A binder for this site on polyketide cyclase has to cover a hydrophobic patch while accommodating the lysines and exposed backbone along its border. Nonpolar side chains favor burial, whereas polar groups that give up water need new partners.

Target sequence: MEKEVTVSKEIAATPEQVWDLVTDLPSMGRWSPENDGGDWIRGATGPALGAKFKGKNSWEGKSWKAPVTITEFEAPNRFAFEMRIPLIGGSDWSFDIESTDSGCKVTQTWIDQRTKALEVIGGKVSGVPDRASHTRMSMQTTLDNLANELESQGSSNF

Starting minibinder, 64 residues: SAELFEIAMFFLANFDDPEEVLRILKQFFSKKGFREFLEIALKYKEENNGSKKAIKALKKFLAQ

Here is the predicted structure of the unmutated complex.
Amino acid sequence: MEKEVTVSKEIAATPEQVWDLVTDLPSMGRWSPENDGGDWIRGATGPALGAKFKGKNSWEGKSWKAPVTITEFEAPNRFAFEMRIPLIGGSDWSFDIESTDSGCKVTQTWIDQRTKALEVIGGKVSGVPDRASHTRMSMQTTLDNLANELESQGSSNF
Amino acid sequence: SAELFEIAMFFLANFDDPEEVLRILKQFFSKKGFREFLEIALKYKEENNGSKKAIKALKKFLAQ
């Protein structure tokens, strides 16, 4: 079973433009097919190292929350967060944003930190039995939607 | 079991349809274990201002 999934896309925008969108977790529902945004929690008011965020998610008629903590925050190049559930694991998520001659290359990575029991039960509860394949689709769609947004904004501004 | 209990509490706290969650979770417990889980979860939710929807679902399953 695939434990790490990585997707990449070249985007005709600056690293800073991408950074501003991907770190605005409450607005992620504009790009992600599964994540609907959410709320900063436990005193956090925005993206920062150690900030906690409760993501709201939905897929095929099911809705759930996923609390995460920002673990890396190096503007505009590296943004990472993790979900951890005591005794049963979780997941790691990251964006790497590298400048290129025509914009940037954005790489999104998911690492599966789940125990077997969480994998099996979670597949039944969520209706997503193959989380790695679903996650690959979701991450690629997110990058495609980010590119469409940022590249259209450039056109629309003229 | 401690693992199963933590998984069950996580999904009950974080999924928006607690009746469906409990129906699915039941499959992973013995009959006695599921009743014990329901009792512990209900006590925890009532003592910690838990979701009214989750409390109602727990009571419904305990009444069966």
């Amino acid at each position: 079973m695939e434990k790490e999934v990585t997707v990449s896309k070249e985007i005709a925008a600056t690293p800073e433009q991408v950074w501003d969108l991907v770190t605005d977790l409450p607005s992620m529902g504009r790009w992600s097919p599964e994540n609907d945004g959410g709320d900063w929690i436990r005193g956090a008011t925005g993206p920062a190292l150690g900030a906690k965020f409760k993501g709201k998610n939905s897929w095929e008629g099911k809705s759930w929350k996923a609390p995460v903590t920002i673990t890396e925050f190096e503007a505009p190049n590296r943004f990472a967060f993790e979900m951890r559930i005591p005794l049963i694991g979780g997941s790691d998520w990251s964006f790497d944003i590298e400048s290129t001659d025509s914009g940037c290359k954005v790489t999104q990575t998911w690492i599966d930190q789940r125990t077997k029991a969480l994998e099996v039960i979670g597949g039944k509860v969520s209706g997503v039995p193959d989380r790695a394949s679903h996650t690959r689709m979701s991450m690629q769609t997110t990058l495609d939607n980010l590119a469409n947004e940022l590249e259209s904004q450039g056109s629309s501004n003229f | 079991s401690a693992e199963l209990f933590e998984i069950a509490m996580f999904f009950l706290a974080n999924f928006d349809d607690p009746e469906e969650v409990l129906r699915i979770l039941k499959q992973f417990f013995s009959k006695k274990g599921f009743r014990e889980f329901l009792e512990i979860a209900l006590k925890y939710k009532e003592e910690n201002n838990g979701s009214k929807k989750a409390i109602k679902a727990l009571k419904k399953f305990l009444a069966q």

From the binder's first helix, Ile7, Phe10 and Phe11 meet a target loop bearing Ile85 and Ile88 and a target helix bearing Leu118, Ile121 and Val125. The binder's second helix lies against that same target helix. Near the turn between its two helices, binder Asn14 and Asp16 make backbone hydrogen bonds with a target strand at Lys65 and Ser63. All structures and outcomes here are computed predictions, with no laboratory measurement behind them. Each trial is compared with the parent, meaning the best design so far.

## Trial 1: I7T

With I7T, predicted binding holds steady. In the first helix, threonine touches the same target residues as isoleucine: Ile88, Ala117, Leu118 and Ile121. Binder Phe10 gains contact with target Ile88 and Leu118, while binder Glu3 loses its hydrogen bond to target Thr115, changes that may offset each other. The parent keeps Ile7.

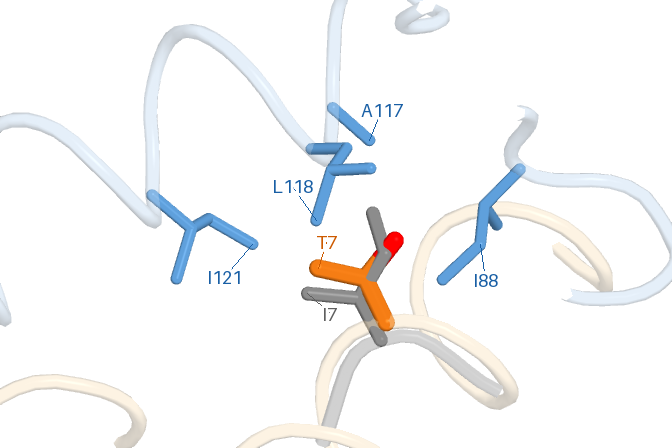
I7T, with the old side chain in gray, the new one in orange, and target Ile88, Ala117, Leu118 and Ile121 in blue. Here and below, any dashes link polar atoms that lie close in one sampled model; a bond that most other predictions lack is treated as absent in the text.

## Trial 2: E20H

It would seem that E20H leaves predicted affinity higher. Glu20, in the binder's second helix, forms a salt bridge with target Lys62. Histidine instead rests against Lys62 and Val125 and hydrogen-bonds to the Val125 backbone. A ring that both packs and satisfies a backbone group may be worth more here than a charge pair competing with water. His20 is carried forward.

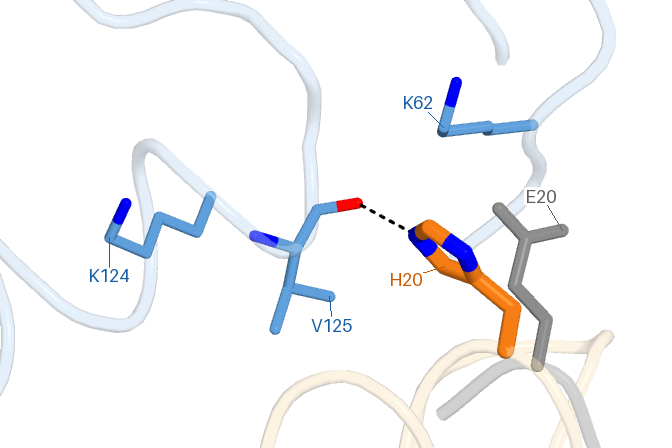
E20H beside target Lys62, Lys124 and Val125.

## Trial 3: E6A and I24V

Introduced together, E6A and I24V are an improvement for modelled binding. Ala6 in the first helix keeps the contact with target Leu87, and Val24 in the second keeps those with target Lys124 and Val125. Removing a charge beside a leucine is plausibly helpful, but this trial cannot divide the credit. Both swaps enter the parent.

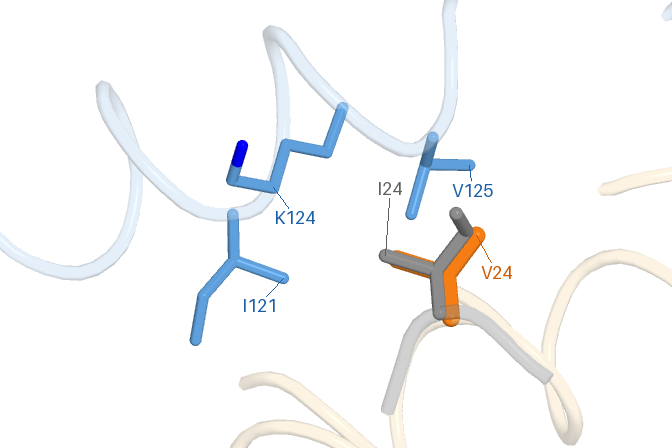
I24V with target Ile121, Lys124 and Val125.

## Trial 4: F11H and F15G

The bottom line on F11H with F15G is far poorer predicted binding. In the parent, Phe11 covers target Leu118, Ile121, Gly122 and Val125, while Phe15, in the binder's loop, lies against target Trp64, Val125 and Ser126. The variant cannot be placed reliably, so its contacts are unknown. Making one ring polar and deleting the other probably removes too much hydrophobic surface, and glycine may also loosen the loop. Neither swap is kept.

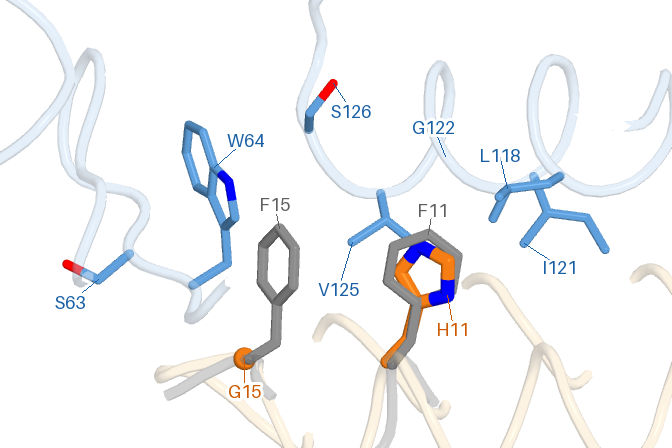
F11H and F15G with target Trp64, Leu118, Ile121, Val125 and nearby residues.

## Trial 5: E3L

The E3L variant seems, in prediction, to bind much less strongly than the parent. Near the start of the first helix, Glu3 hydrogen-bonds to target Thr115 and touches Ala117. Leucine contacts target Ile88 instead, and binder Ala6 loses its contact with target Leu87. Glutamate may help position this end of the helix, although its hydrogen bond disappears harmlessly in trial 1 and so is unlikely to be the whole explanation. Glu3 stays.

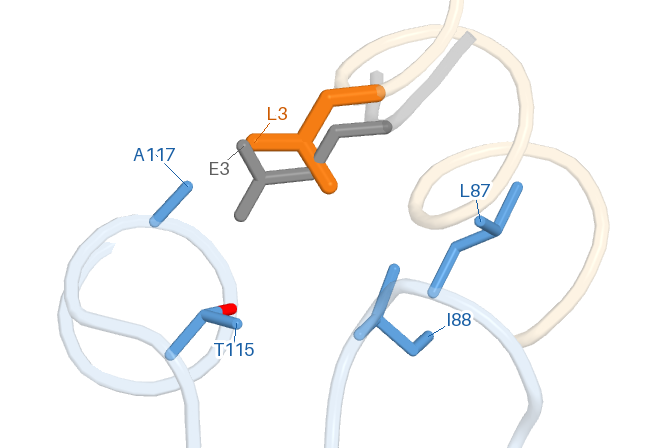
E3L among target Leu87, Ile88, Thr115 and Ala117.

## Trial 6: A6E and L25P

With A6E and L25P, computed binding drops sharply. No dependable arrangement of the complex emerges. The first swap returns a charge to the position beside target Leu87. Binder Leu25 only grazes target Ile121, but proline lacks the backbone hydrogen that a helix needs and could distort the second helix. Either change may contribute, and both are dropped.

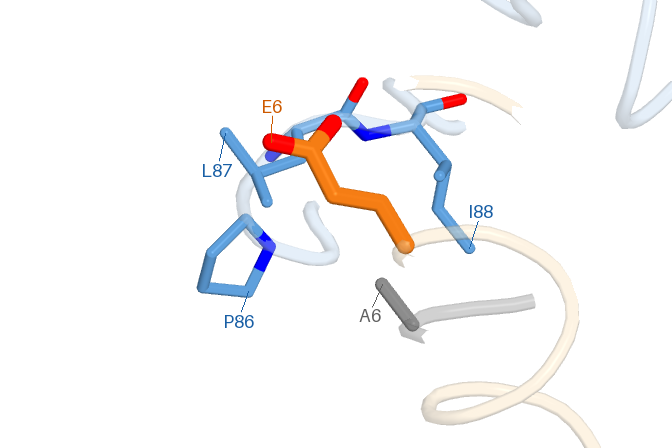
A6E, with the variant laid onto the parent's pose, near target Pro86, Leu87 and Ile88.

## Trial 7: H20N and V24I

It would seem that H20N with V24I leaves modelled affinity far lower. Asn20 only brushes target Val125, giving up histidine's packing against Lys62 and its hydrogen bond to the Val125 backbone. Ile24 retains valine's contacts with target Lys124 and Val125, while binder Phe15 loses target Ser126. The contacts point toward position 20, though the paired swaps leave that an inference. The parent is unchanged.

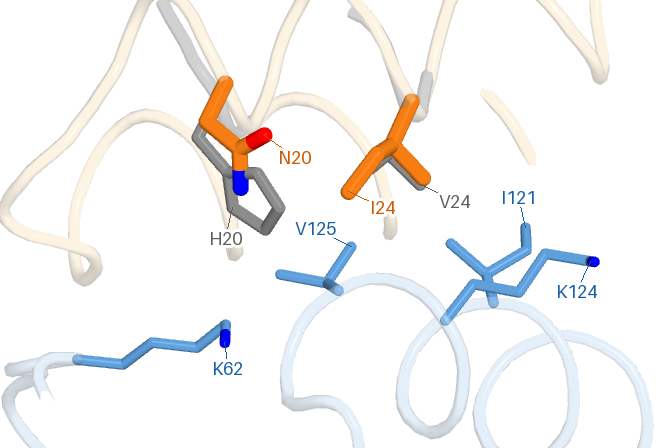
H20N and V24I beside target Lys62, Ile121, Lys124 and Val125.

## Trial 8: F11L

Introduced into this binder, F11L is an improvement for predicted binding. Phe11 presses against target Leu118, Ile121, Gly122 and Val125, whereas leucine only skims Ile121, Gly122 and Val125. Binder Glu3 also loses contact with target Ala117. These thinner contacts do not explain the gain, though a smaller side chain that remains nonpolar might let the helices settle together more easily. Leu11 is carried forward.

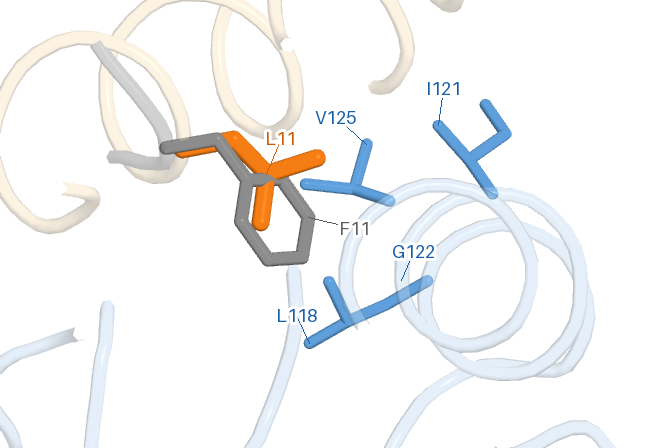
F11L facing target Leu118, Ile121, Gly122 and Val125.

## Trial 9: E3R

The bottom line on E3R is much poorer computed binding. Arginine still touches target Thr115 but no longer hydrogen-bonds to it, bonding to the backbone of target Leu87 instead. A long polar side chain with a new partner is apparently not enough. Together with E3L, this suggests that glutamate's charge or geometry matters, and the parent retains it.

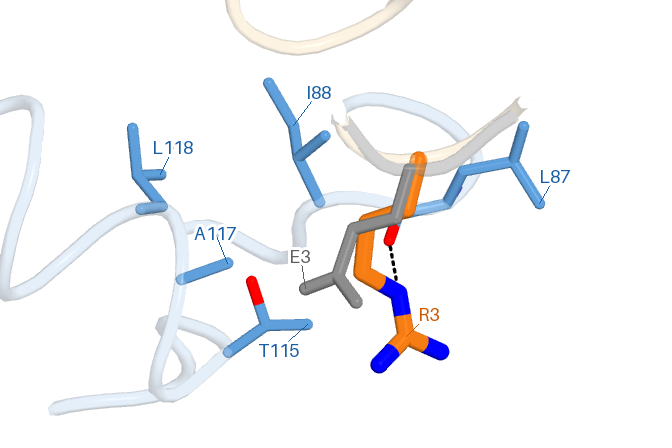
E3R with target Leu87, Ile88, Thr115, Ala117 and Leu118.

## Trial 10: F15I

The F15I variant is predicted to bind less strongly than the parent. Isoleucine preserves the loop's contacts with target Trp64 and Val125 but loses Ser126. Since both side chains are hydrophobic, the difference probably lies in phenylalanine's reach and flat ring, which suits a neighboring tryptophan. Phe15 stays.

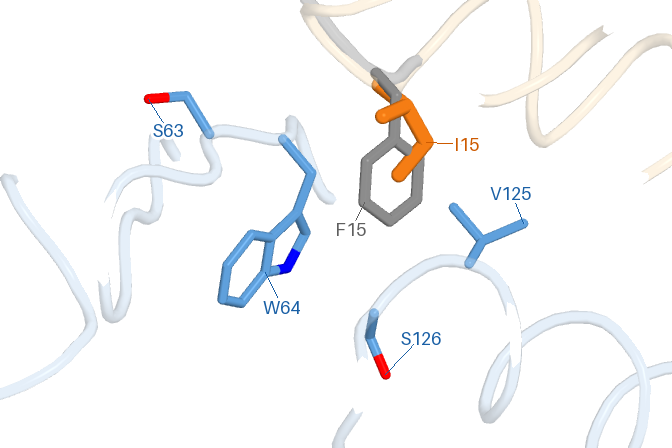
F15I beside target Ser63, Trp64, Val125 and Ser126.

## Trial 11: V24I

With V24I alone, modelled binding holds steady. Both side chains sit against target Lys124 and Val125, so the extra carbon seems to matter little, and Val24 remains. This suggests that E6A drives the gain in trial 3 and H20N the loss in trial 7, with the caveat that the parent has since acquired Leu11.

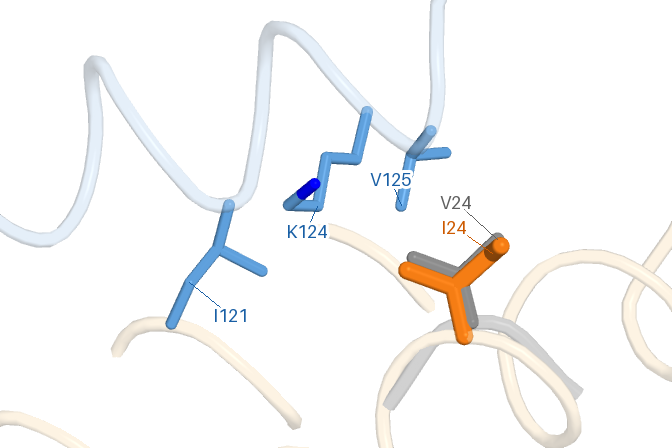
V24I against target Ile121, Lys124 and Val125.

## Trial 12: E3T and V21A

It would seem that E3T with V21A leaves expected affinity much lower. The shorter Thr3 loses the hydrogen bond and packing with target Thr115 and makes only glancing contact with Leu87, Ile88 and Ala117. Binder position 21, in the second helix, scarcely reaches target Val125 with either side chain. The loss fits the other Glu3 replacements, but Ala21 could also weaken the binder's own packing. Neither swap is kept.

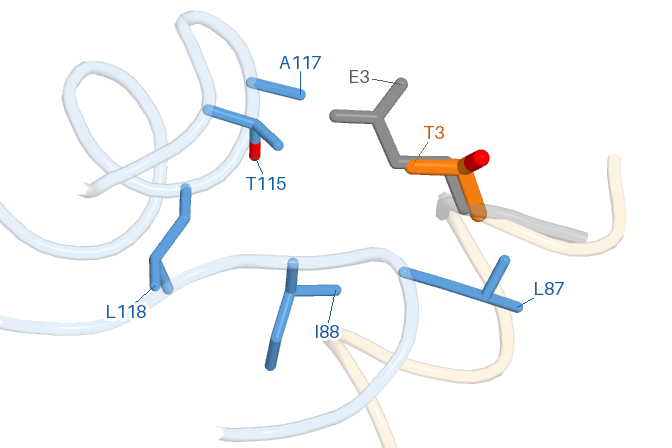
E3T near target Leu87, Ile88, Thr115, Ala117 and Leu118.

## Trial 13: F15N

Introduced into the parent, F15N is a setback for predicted binding. Phenylalanine's packing against target Trp64, Val125 and Ser126 gives way to faint contact with Ser63, Trp64 and Val125. Next door, binder Asp16 loses its salt bridge to target Lys65. The ring may therefore both cover nonpolar surface and steady the loop, jobs for which a small amide is poorly suited. Phe15 is retained.

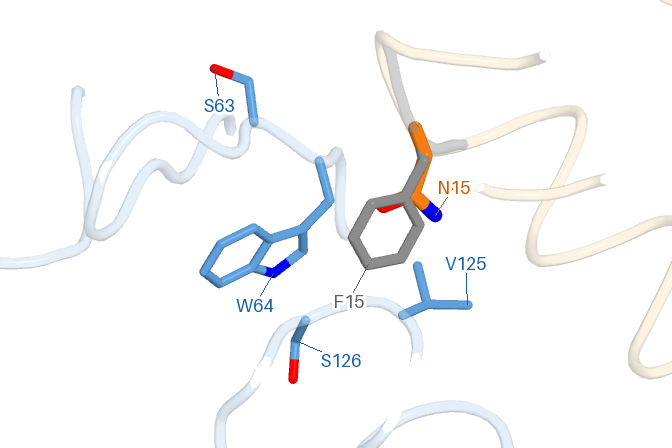
F15N with target Ser63, Trp64, Val125 and Ser126.

## Trial 14: F28Y

The bottom line on F28Y is that computed binding is essentially unaffected. In the second helix, Phe28 lies across target Val120, Ile121 and Lys124, while tyrosine keeps only Ile121. A ring of similar size seems sufficient here, even with an added hydroxyl and a narrower footprint. The parent keeps Phe28.

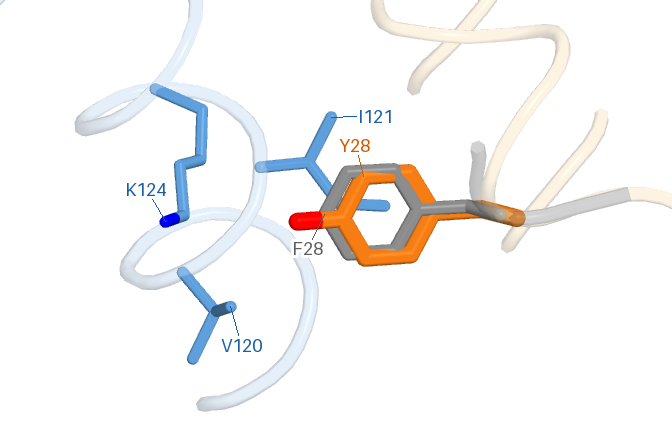
F28Y beside target Val120, Ile121 and Lys124.

## Trial 15: N14E

The N14E variant seems, as modelled, to bind less strongly than the parent. At the end of the first helix, glutamate preserves the backbone hydrogen bond to target Lys65 and adds a salt bridge to target Lys54, but loses asparagine's packing against Lys65. The new charge pair may not repay the loss of that close fit against the strand. Asn14 stays.

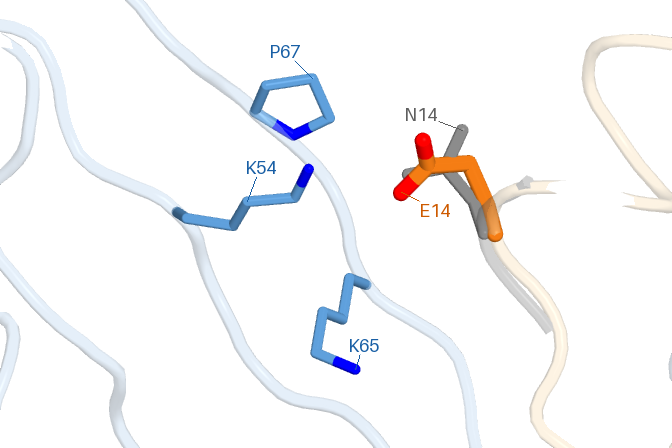
N14E with target Lys54, Lys65 and Pro67.

## Trial 16: A6D and L11Q

With A6D and L11Q, predicted binding falls steeply. In the parent, Ala6 touches target Leu87, and Leu11 lightly meets target Ile121, Gly122 and Val125. The variant's placement is too uncertain to assign contacts. Both swaps put polar groups opposite nonpolar surface, and aspartate also favors a helix less than alanine does. These possible causes cannot be separated, and both swaps are dropped.

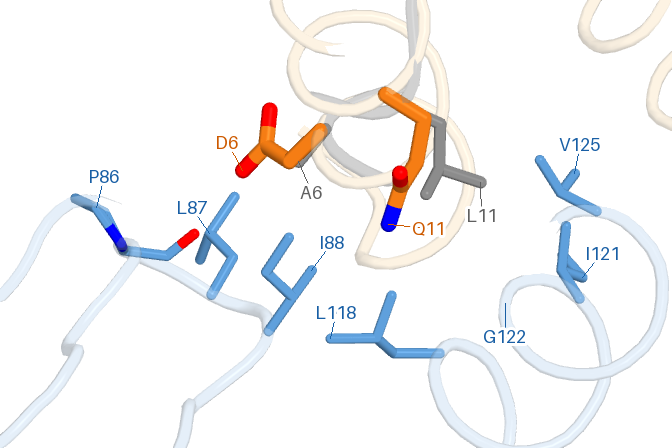
A6D and L11Q, with the variant laid onto the parent's pose, near target Leu87, Ile121, Val125 and their neighbors.

## Trial 17: F28W

It would seem that F28W leaves computed affinity lower. Tryptophan touches target Val120, Ile121 and Lys124 just as phenylalanine does, so the contacts do not account for the decline. Given that tyrosine is tolerated, the bulkier double ring may fit less comfortably against the target helix. Phe28 stays.

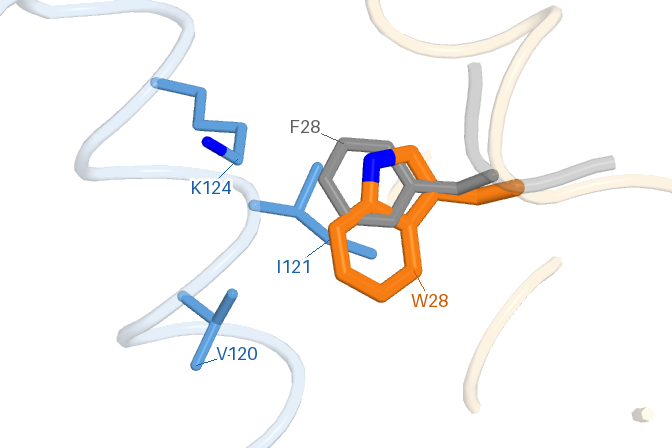
F28W against target Val120, Ile121 and Lys124.

## The resulting design and the target's preferences

The best design carries E6A, F11L, E20H and I24V. It is predicted to bind far better than the start, and its interface is modelled with confidence.

Final sequence: SAELFAIAMFLLANFDDPEHVLRVLKQFFSKKGFREFLEIALKYKEENNGSKKAIKALKKFLAQ

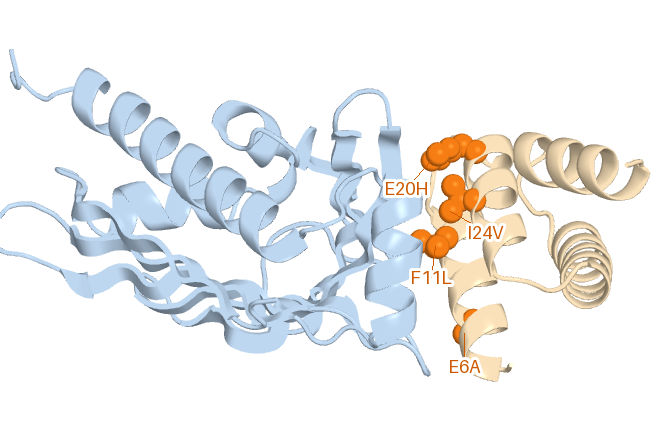
The whole final complex, with the target in pale blue, the binder in pale orange and the side chains that differ from the start as orange spheres.

Across the hydrophobic patch, the predictions favor nonpolar side chains of suitable size. In the binder's first helix, that means alanine at 6 beside target Leu87 and leucine rather than phenylalanine at 11. Binder Ile7 spans the target's loop and helix and tolerates threonine, while binder Phe10, never varied, covers target Met83, Ile85 and Ile88. The binder's loop does best with Phe15 against target Trp64. Its second helix accepts valine or isoleucine at 24 and phenylalanine or tyrosine at 28.

Along the polar border, the predictions favor binder Glu3 at target Thr115, binder His20 at the backbone of target Val125, and binder Asn14 paired with the target strand, alongside the untested Asp16. They argue against leucine or arginine at 3, glutamate at 14, loss of the ring at 15 and tryptophan at 28. On the weaker evidence of paired swaps, they also discourage acidic residues at 6, polar residues at 11, asparagine at 20 and proline in the second helix.